Residue replacements in a nanobody against a C-type lysozyme inhibitor domain

The binder covers a surface of strands and adjoining loops on a C-type lysozyme inhibitor domain-containing protein from Weeksellaceae. All structures and effects on binding are computed, and none has been tested by experiment.

Target sequence: MKNCFLVLTLAATLFTACSKPENNNTENAESSLEQEAQILKCENGSTLTAIYFADGDMVAVKIKKDQEKEEKLSARGTNQNGDPFFGNSTYTWELLEDGKAGRLTHKDGSDCIYR

Starting nanobody (VHH) sequence: EVQLVESGGGLVQAGGSLRLFCAASGFTISLYNMAWLRQAPGKRREWVADIFLGGPPSYADSVKDRFTISRDNAKNTVSLQMNSLKPEDTAIYFCARARFTSDASRRDPDKYVTYWGQGTQVTVSS

Predicted complex (target, then binder):
């Protein structure tokens, strides 16, 4: 597991244990490493775990809402403010507040802001 | 708060090299379009290079093959390696967080940049 550069995610530090995988491919460390998990909460009590990682030449995110299956969302672009958004067939994840929050929108139109 | 702090500028002879660094705080650089721009004496600020979402970098024609933009996600820094420097490269160099990467946007820094660093002076003597 990587060094204990704990990304300062608020209460998420309670869950972040220092561990790092060490496997074969190391020369792409800066582009292939997963960022530390961010644990975010919606006002309705839902919890979202987001892990950003390099996916080829782009960034992707793995999200896990509550106890649902973890899903990969691929980068789809940025808005006029330069905030990135990610998506798959089920969800769109748009970064807000300089990356400290995001809006998760389900294909049925429901959404919440996770912080 | 979002802050961008440049370092590494200085005086160098033509043909030399410099590496600029930009330390970012208040956001995660790997998720944003990061750029270098410069302002030569008496001229408007111009785009130099940008790197977007871990994708391939883009460069202005005047610096292509001489400059390399890169980022270090662990240190939350962006750097600009500048080789084969020319007197025409003399400028204040700014680190920036940018909105998008179209050619039209790059020609208008006020529409392109969301946050500016303070700048670092690079002087290339003949």

Numbering is sequential along each chain rather than by an antibody scheme. All replacements are in the binder, and each mutant is compared with the baseline, the best design so far. The starting design has no reliably modeled binding position.

(1) Y32R+R97Q is predicted to leave binding about as it is. CDR1 trades an aromatic ring for a positive charge, while CDR3 loses a positive charge. Neither design docks reliably, so there are no contacts to compare. The starting design remains the baseline.

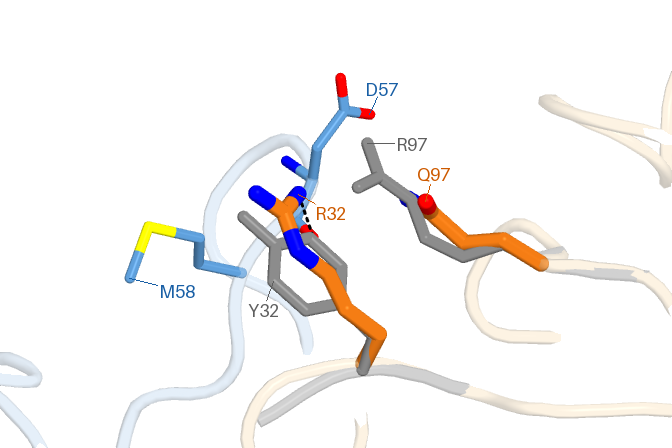
Y32R+R97Q near target D57 and M58, with old side chains gray, new ones orange and target residues blue. Only one of the repeated predictions is pictured each time, with dashes for its possible hydrogen bonds; the text goes by what most predictions agree on, which may be fewer bonds.

(2) With L53P+P57L+T114Q, the modeled interaction is undermined. The replacements move a rigid proline within CDR2 and lengthen a polar side chain in CDR3. Placement on the target is still uncertain, so contacts cannot explain the decline.

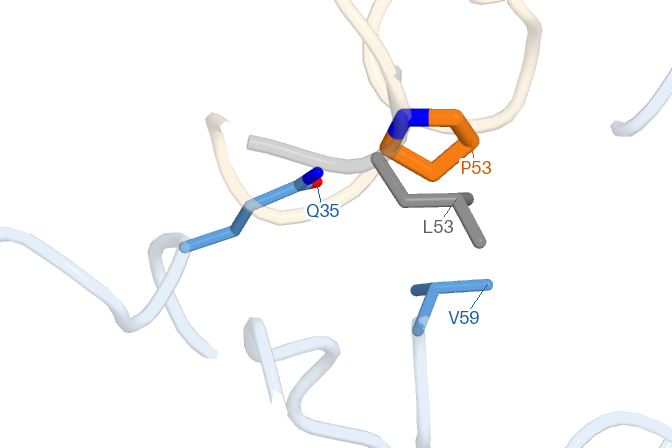
L53P near target Q35 and V59.

(3) Carrying T28S+F100Y, the computed complex appears more stable than the baseline. The binder now takes a defined position, with the backbone of Y100 in CDR3 hydrogen-bonded to target T78. S28 in CDR1 makes no lasting contact. The bond does not use the new hydroxyl, and neither replacement can be credited alone. Both are carried forward.

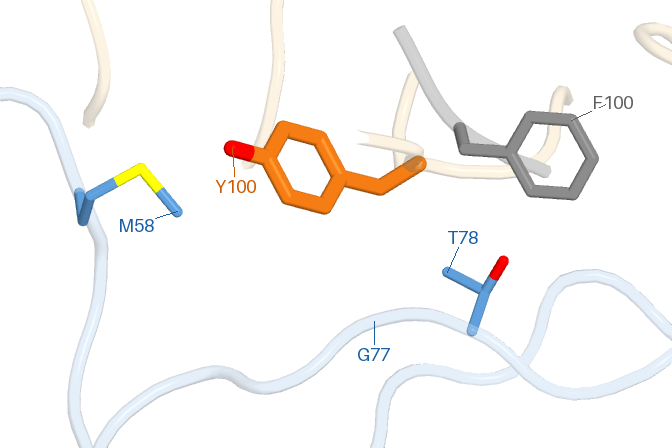
F100Y with target M58, G77 and T78.

(4) P56Y+A98Q is expected to render the binder less sticky toward the target. In the baseline, P56 in CDR2 rests against target D57, and A98 in CDR3 grazes target G82. The mutant loses its defined position, possibly because the larger side chains do not fit.

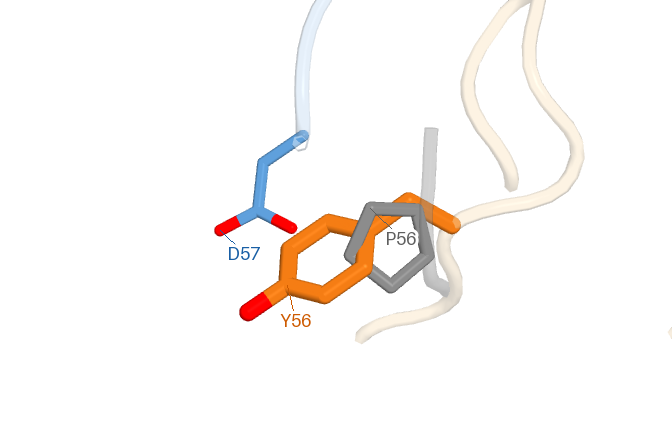
P56Y beside target D57.

(5) R99Y+Y100S in CDR3 weakens predicted binding. Binder R99 hydrogen-bonds to the backbone of target Q80 and lies against target G82, while the Y100 backbone bonds to target T78. The mutant no longer docks reliably. Tyrosine may be a poor substitute for arginine's flexible hydrogen-bond donor, and serine removes the neighboring ring.

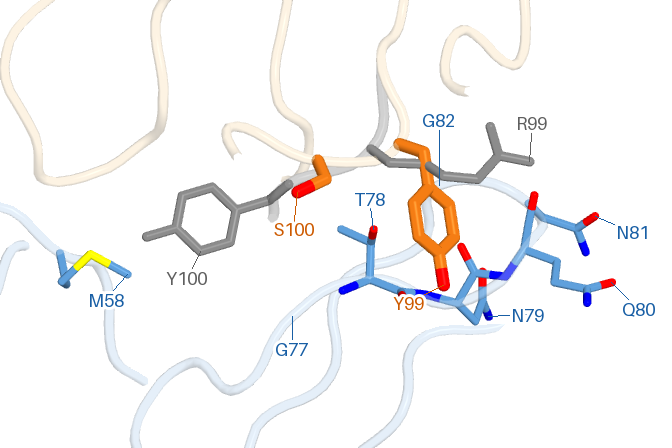
R99Y+Y100S with target M58 and the stretch from G77 to G82.

(6) With Y100F+T114V, the predicted interaction is essentially undisturbed. Binder position 100 exchanges its backbone bond to target T78 for packing against M58, A75 and G77, perhaps an even trade. V114 only brushes target N81 and G82, much as threonine brushes N81. The baseline is unchanged.

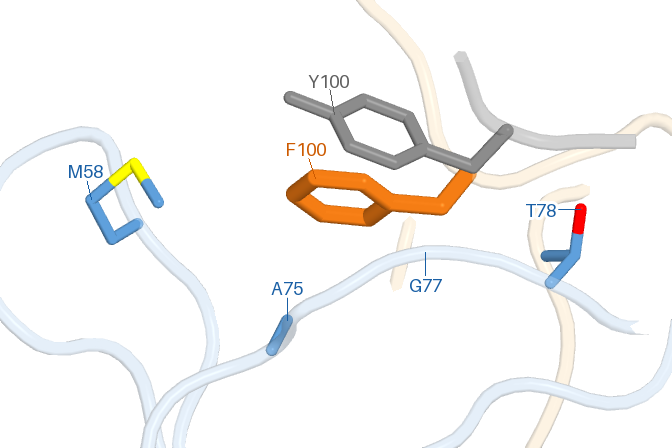
Y100F with target M58, A75, G77 and T78.

(7) The modeled complex carrying S30R+T114R appears less stable than the baseline. S30 in CDR1 lightly touches target Q35, as T114 does target N81. With arginine at both sites no dependable placement remains, suggesting that at least one accommodates a long, charged side chain poorly.

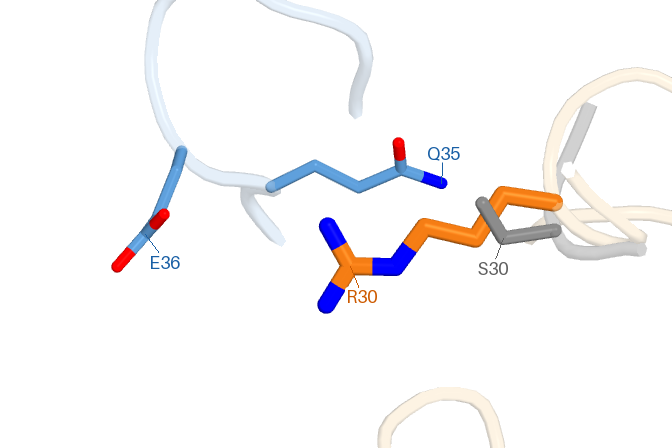
S30R near target Q35 and E36.

(8) Y32R+P56Y+Y100N makes the binder less adherent in the prediction. Binder Y32 hydrogen-bonds to target D83 and the G99 backbone, and lies against D83, P84, D98 and G99. Arginine might complement these acids but lacks the aromatic ring. Docking becomes uncertain, although the replacements facing target D57 and T78 could also be responsible.

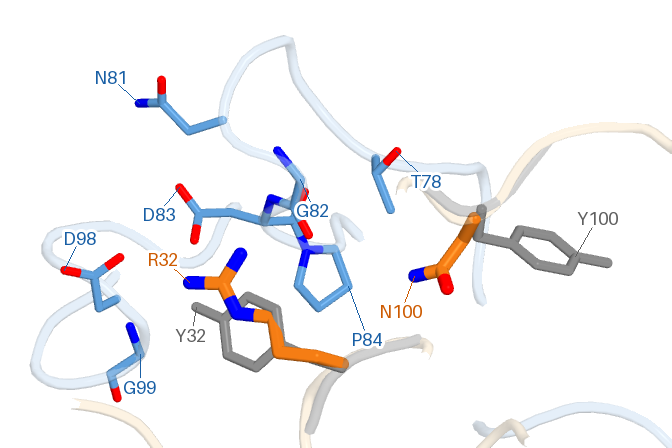
Y32R+Y100N with target T78, D83, P84, D98 and G99.

(9) F27R+P56R is predicted to weaken binding. F27 in CDR1 lies against target D98, and P56 against target D57. Both sites face aspartates, yet the double arginine mutant has no settled position. Opposite charge alone seems insufficient.

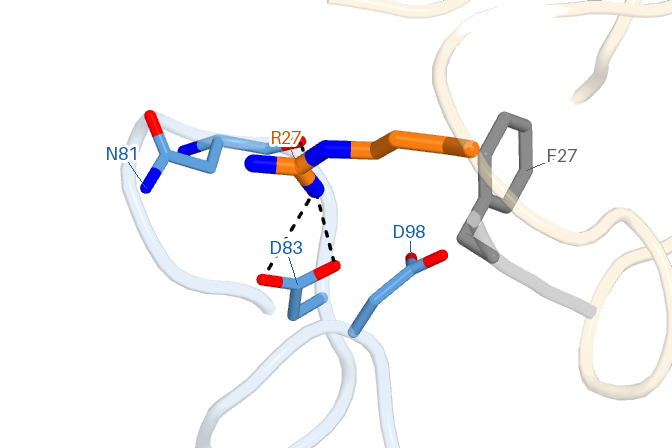
F27R near target N81, D83 and D98.

(10) Owing to Y32K+Y100F+T114F, the computed interaction is undermined. The binder cannot be placed reliably. Y100F is tolerated in mutant 6, so the likelier causes are loss of the Y32 contacts around target D83 or added bulk beside target N81.

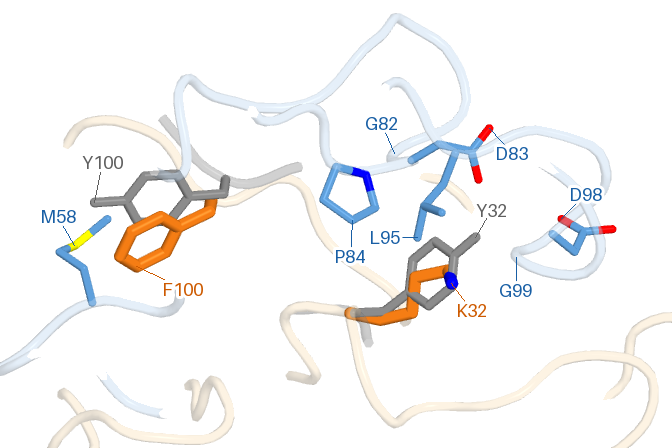
Y32K+Y100F with target M58, D83, P84 and D98.

(11) Carrying L53S+P56S+T114V, the modeled complex appears far more stable than the baseline. In CDR2, S53 keeps the contact with target V59 and adds a hydrogen bond to its backbone. S56 likewise stays against target D57 and now hydrogen-bonds to it. Binder G54 gains a backbone-to-backbone bond with D57, and binder F52 settles against the same residue. In CDR3, V114 rests on target G82 and R99 gains contact with target T78.

Small polar side chains plausibly let CDR2 fit more closely against the target backbone. T114V also occurs in neutral mutant 6, which points toward the serines without isolating either. All three enter the baseline.

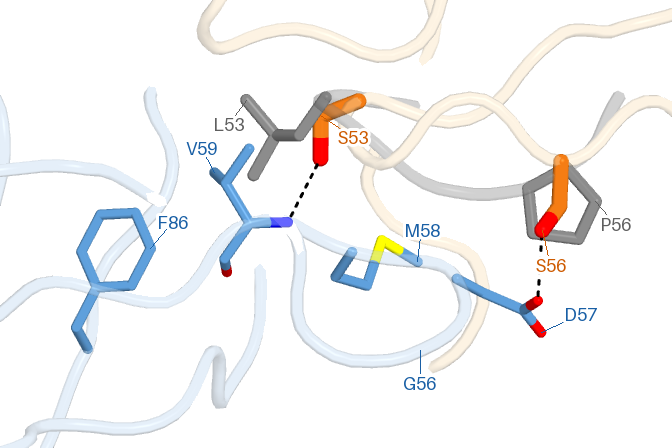
L53S+P56S with target D57, M58 and V59.

(12) S53L+Y100P+D103S is expected to make the binder far less sticky. L53 still meets target V59 but loses the hydrogen bond, and the bond from S56 to target D57 also disappears. Y100, which by now lies against target M58, A75, G77 and P84, gives way to a proline that touches only T78. Proline has no backbone NH, which may explain the lost bond to T78. Position 103 in CDR3 makes no persistent contact in either design.

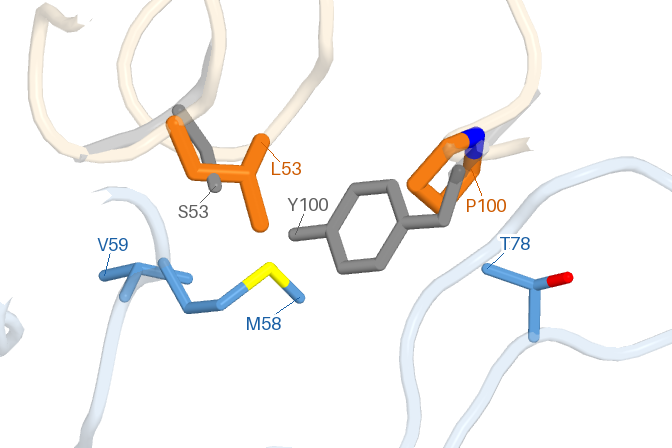
S53L+Y100P with target M58, V59 and T78.

(13) F27Q+N33P in CDR1 greatly weakens predicted binding. F27 and N33 only skim target D98 and M58, respectively, so their contacts do not account for the loss of a defined position. Proline may distort the loop next to binder Y32.

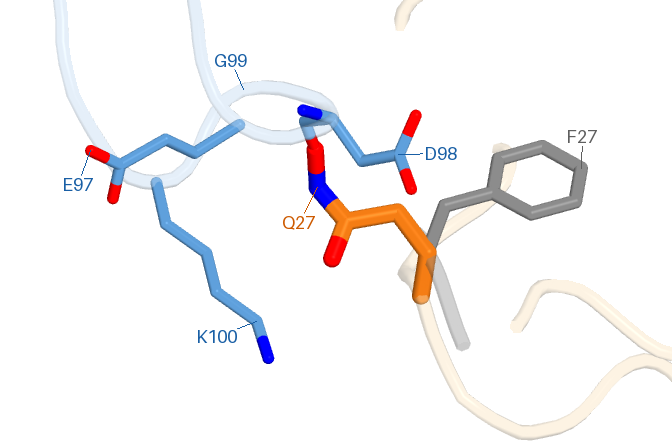
F27Q near target E97, D98, G99 and K100.

(14) With S102F+Y115N in CDR3, the predicted interaction is reinforced. Where serine makes no lasting contact, F102 lies against target M58, A75 and R76, and Y100 additionally reaches target F86. This added packing apparently outweighs two losses: the hydrogen bond from Y115 to target D98 and the salt bridge from R97 to target D83. Both replacements are carried forward.

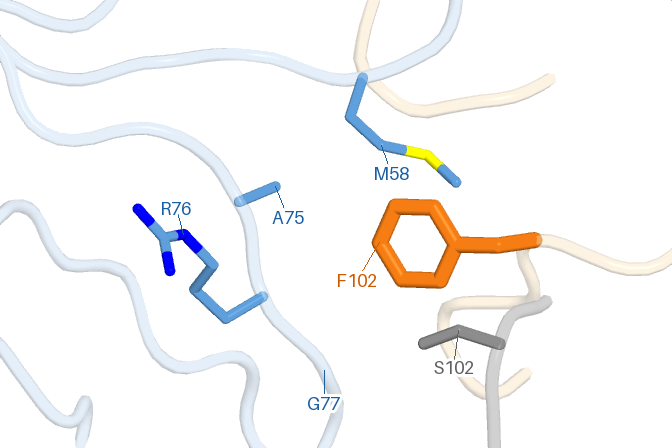
S102F with target M58, A75, R76 and G77.

(15) The computed complex carrying N33R+F102N appears far less stable than the baseline. Polar N102 gives up the ring's contacts with target M58, A75 and R76, and R33 loses a marginal contact with M58. Y100 also parts from target A75 and F86, and Y32 loses its bond to the target D98 backbone. F102 may therefore help seat its neighbors.

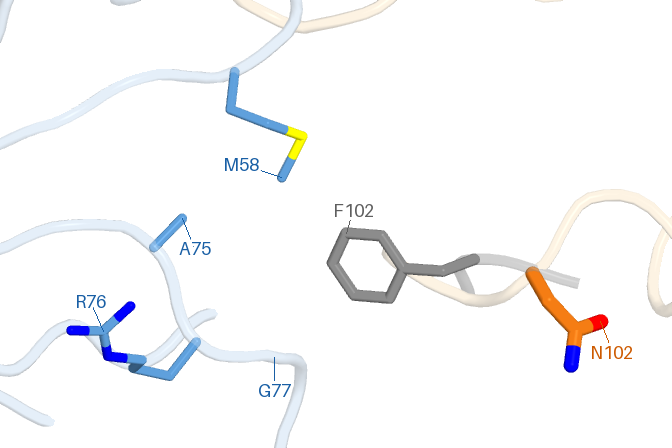
F102N with target M58, A75, R76 and G77.

(16) P57L+Y100L+F102G renders the binder far less adherent in the model. L100 merely grazes target T78, G102 makes no steady contact, and R99 loses its hold on target T78 and N79. Binder position 57 is unengaged in both designs, so removal of the two rings from the target's M58 and A75 patch is the likelier cause.

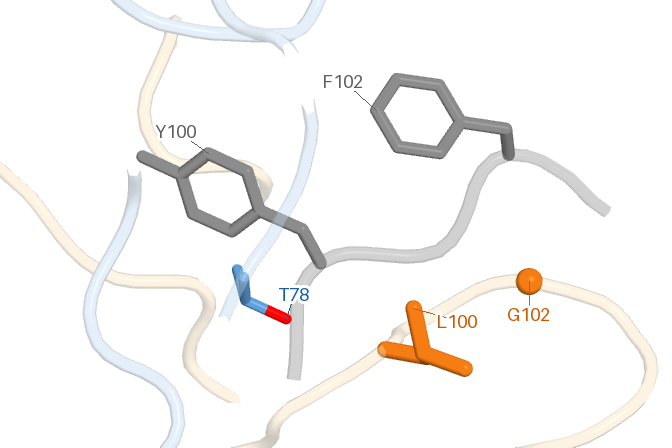
Y100L+F102G near target T78.

(17) Y100F+F102S sharply weakens expected binding. F100 meets target M58 and G77 but lacks tyrosine's contacts with A75, P84 and F86 and its backbone bond to T78. S102 loses the phenylalanine's packing. The tolerance of Y100F in mutant 6 implicates F102S, although that comparison uses an earlier baseline.

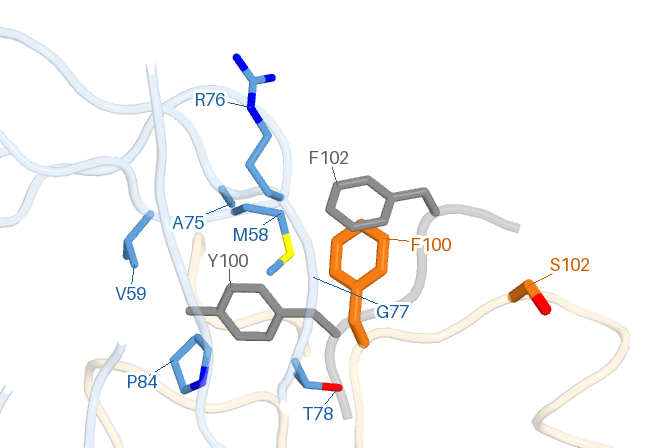
Y100F+F102S with target M58, A75, R76, T78 and P84.

(18) Owing to F27N+L31M+Y32F, the modeled interaction is severely undermined, and docking becomes uncertain. In baseline CDR1, F27 brushes target D98, L31 lies against target Y52 and L95, and Y32 hydrogen-bonds to target D83 and the D98 and G99 backbone. Loss of the tyrosine hydroxyl is a plausible cause, but cannot be separated from the other replacements.

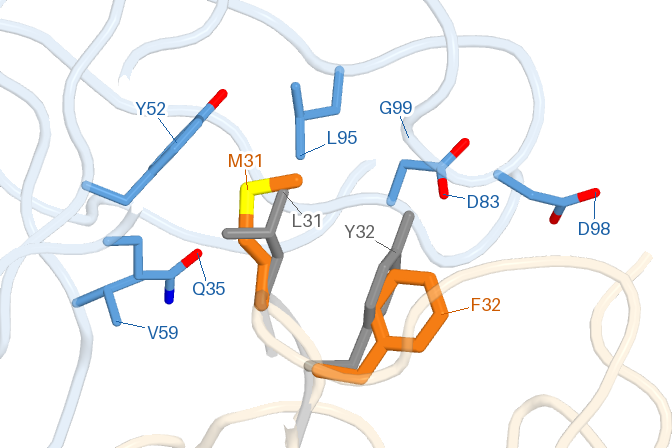
L31M+Y32F with target Y52, D83, L95, D98 and G99.

The best design overall is mutant 14, which carries T28S+L53S+P56S+F100Y+S102F+T114V+Y115N and is predicted to bind far better than the starting design.

Final sequence: EVQLVESGGGLVQAGGSLRLFCAASGFSISLYNMAWLRQAPGKRREWVADIFSGGSPSYADSVKDRFTISRDNAKNTVSLQMNSLKPEDTAIYFCARARYTFDASRRDPDKYVVNWGQGTQVTVSS

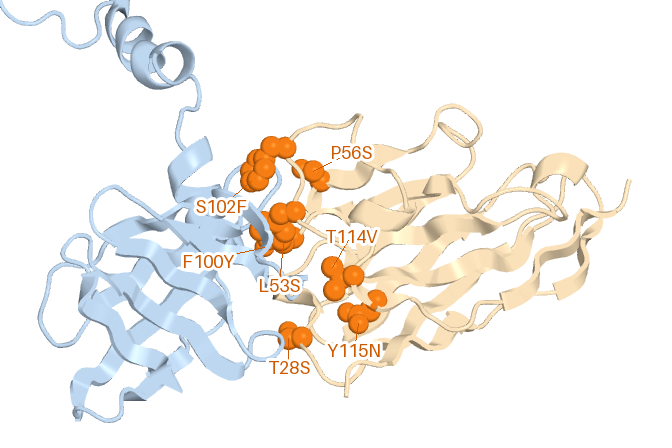
The final complex, with the target pale blue, the binder pale orange and side chains that differ from the start as orange spheres.

The predictions favor a binder that engages this target with all three CDRs. In CDR3, aromatic Y100 and F102 cover the nonpolar patch at target M58 and A75. Alongside them, R99 bonds to the backbone of target T78 and N79, R97 forms a salt bridge with target D98, and compact V114 rests on target G82. In CDR2, small hydrogen-bonding side chains at 53 and 56 suit target V59 and D57, supported by binder F52 and G54. In CDR1, hydrophobic L31 meets target Y52 and L95, while Y32 supplies both a ring against target P84 and hydrogen bonds around target D83.

The predictions disfavor removing the rings at binder positions 100 and 102, replacing Y32 once the binder is seated, placing bulky residues at 56 or 114, and introducing proline at 33, 53 or 100. Adding positive charge simply because the target surface is acidic brings no predicted gain. Every mutant combines replacements, so these preferences for individual positions remain inferences.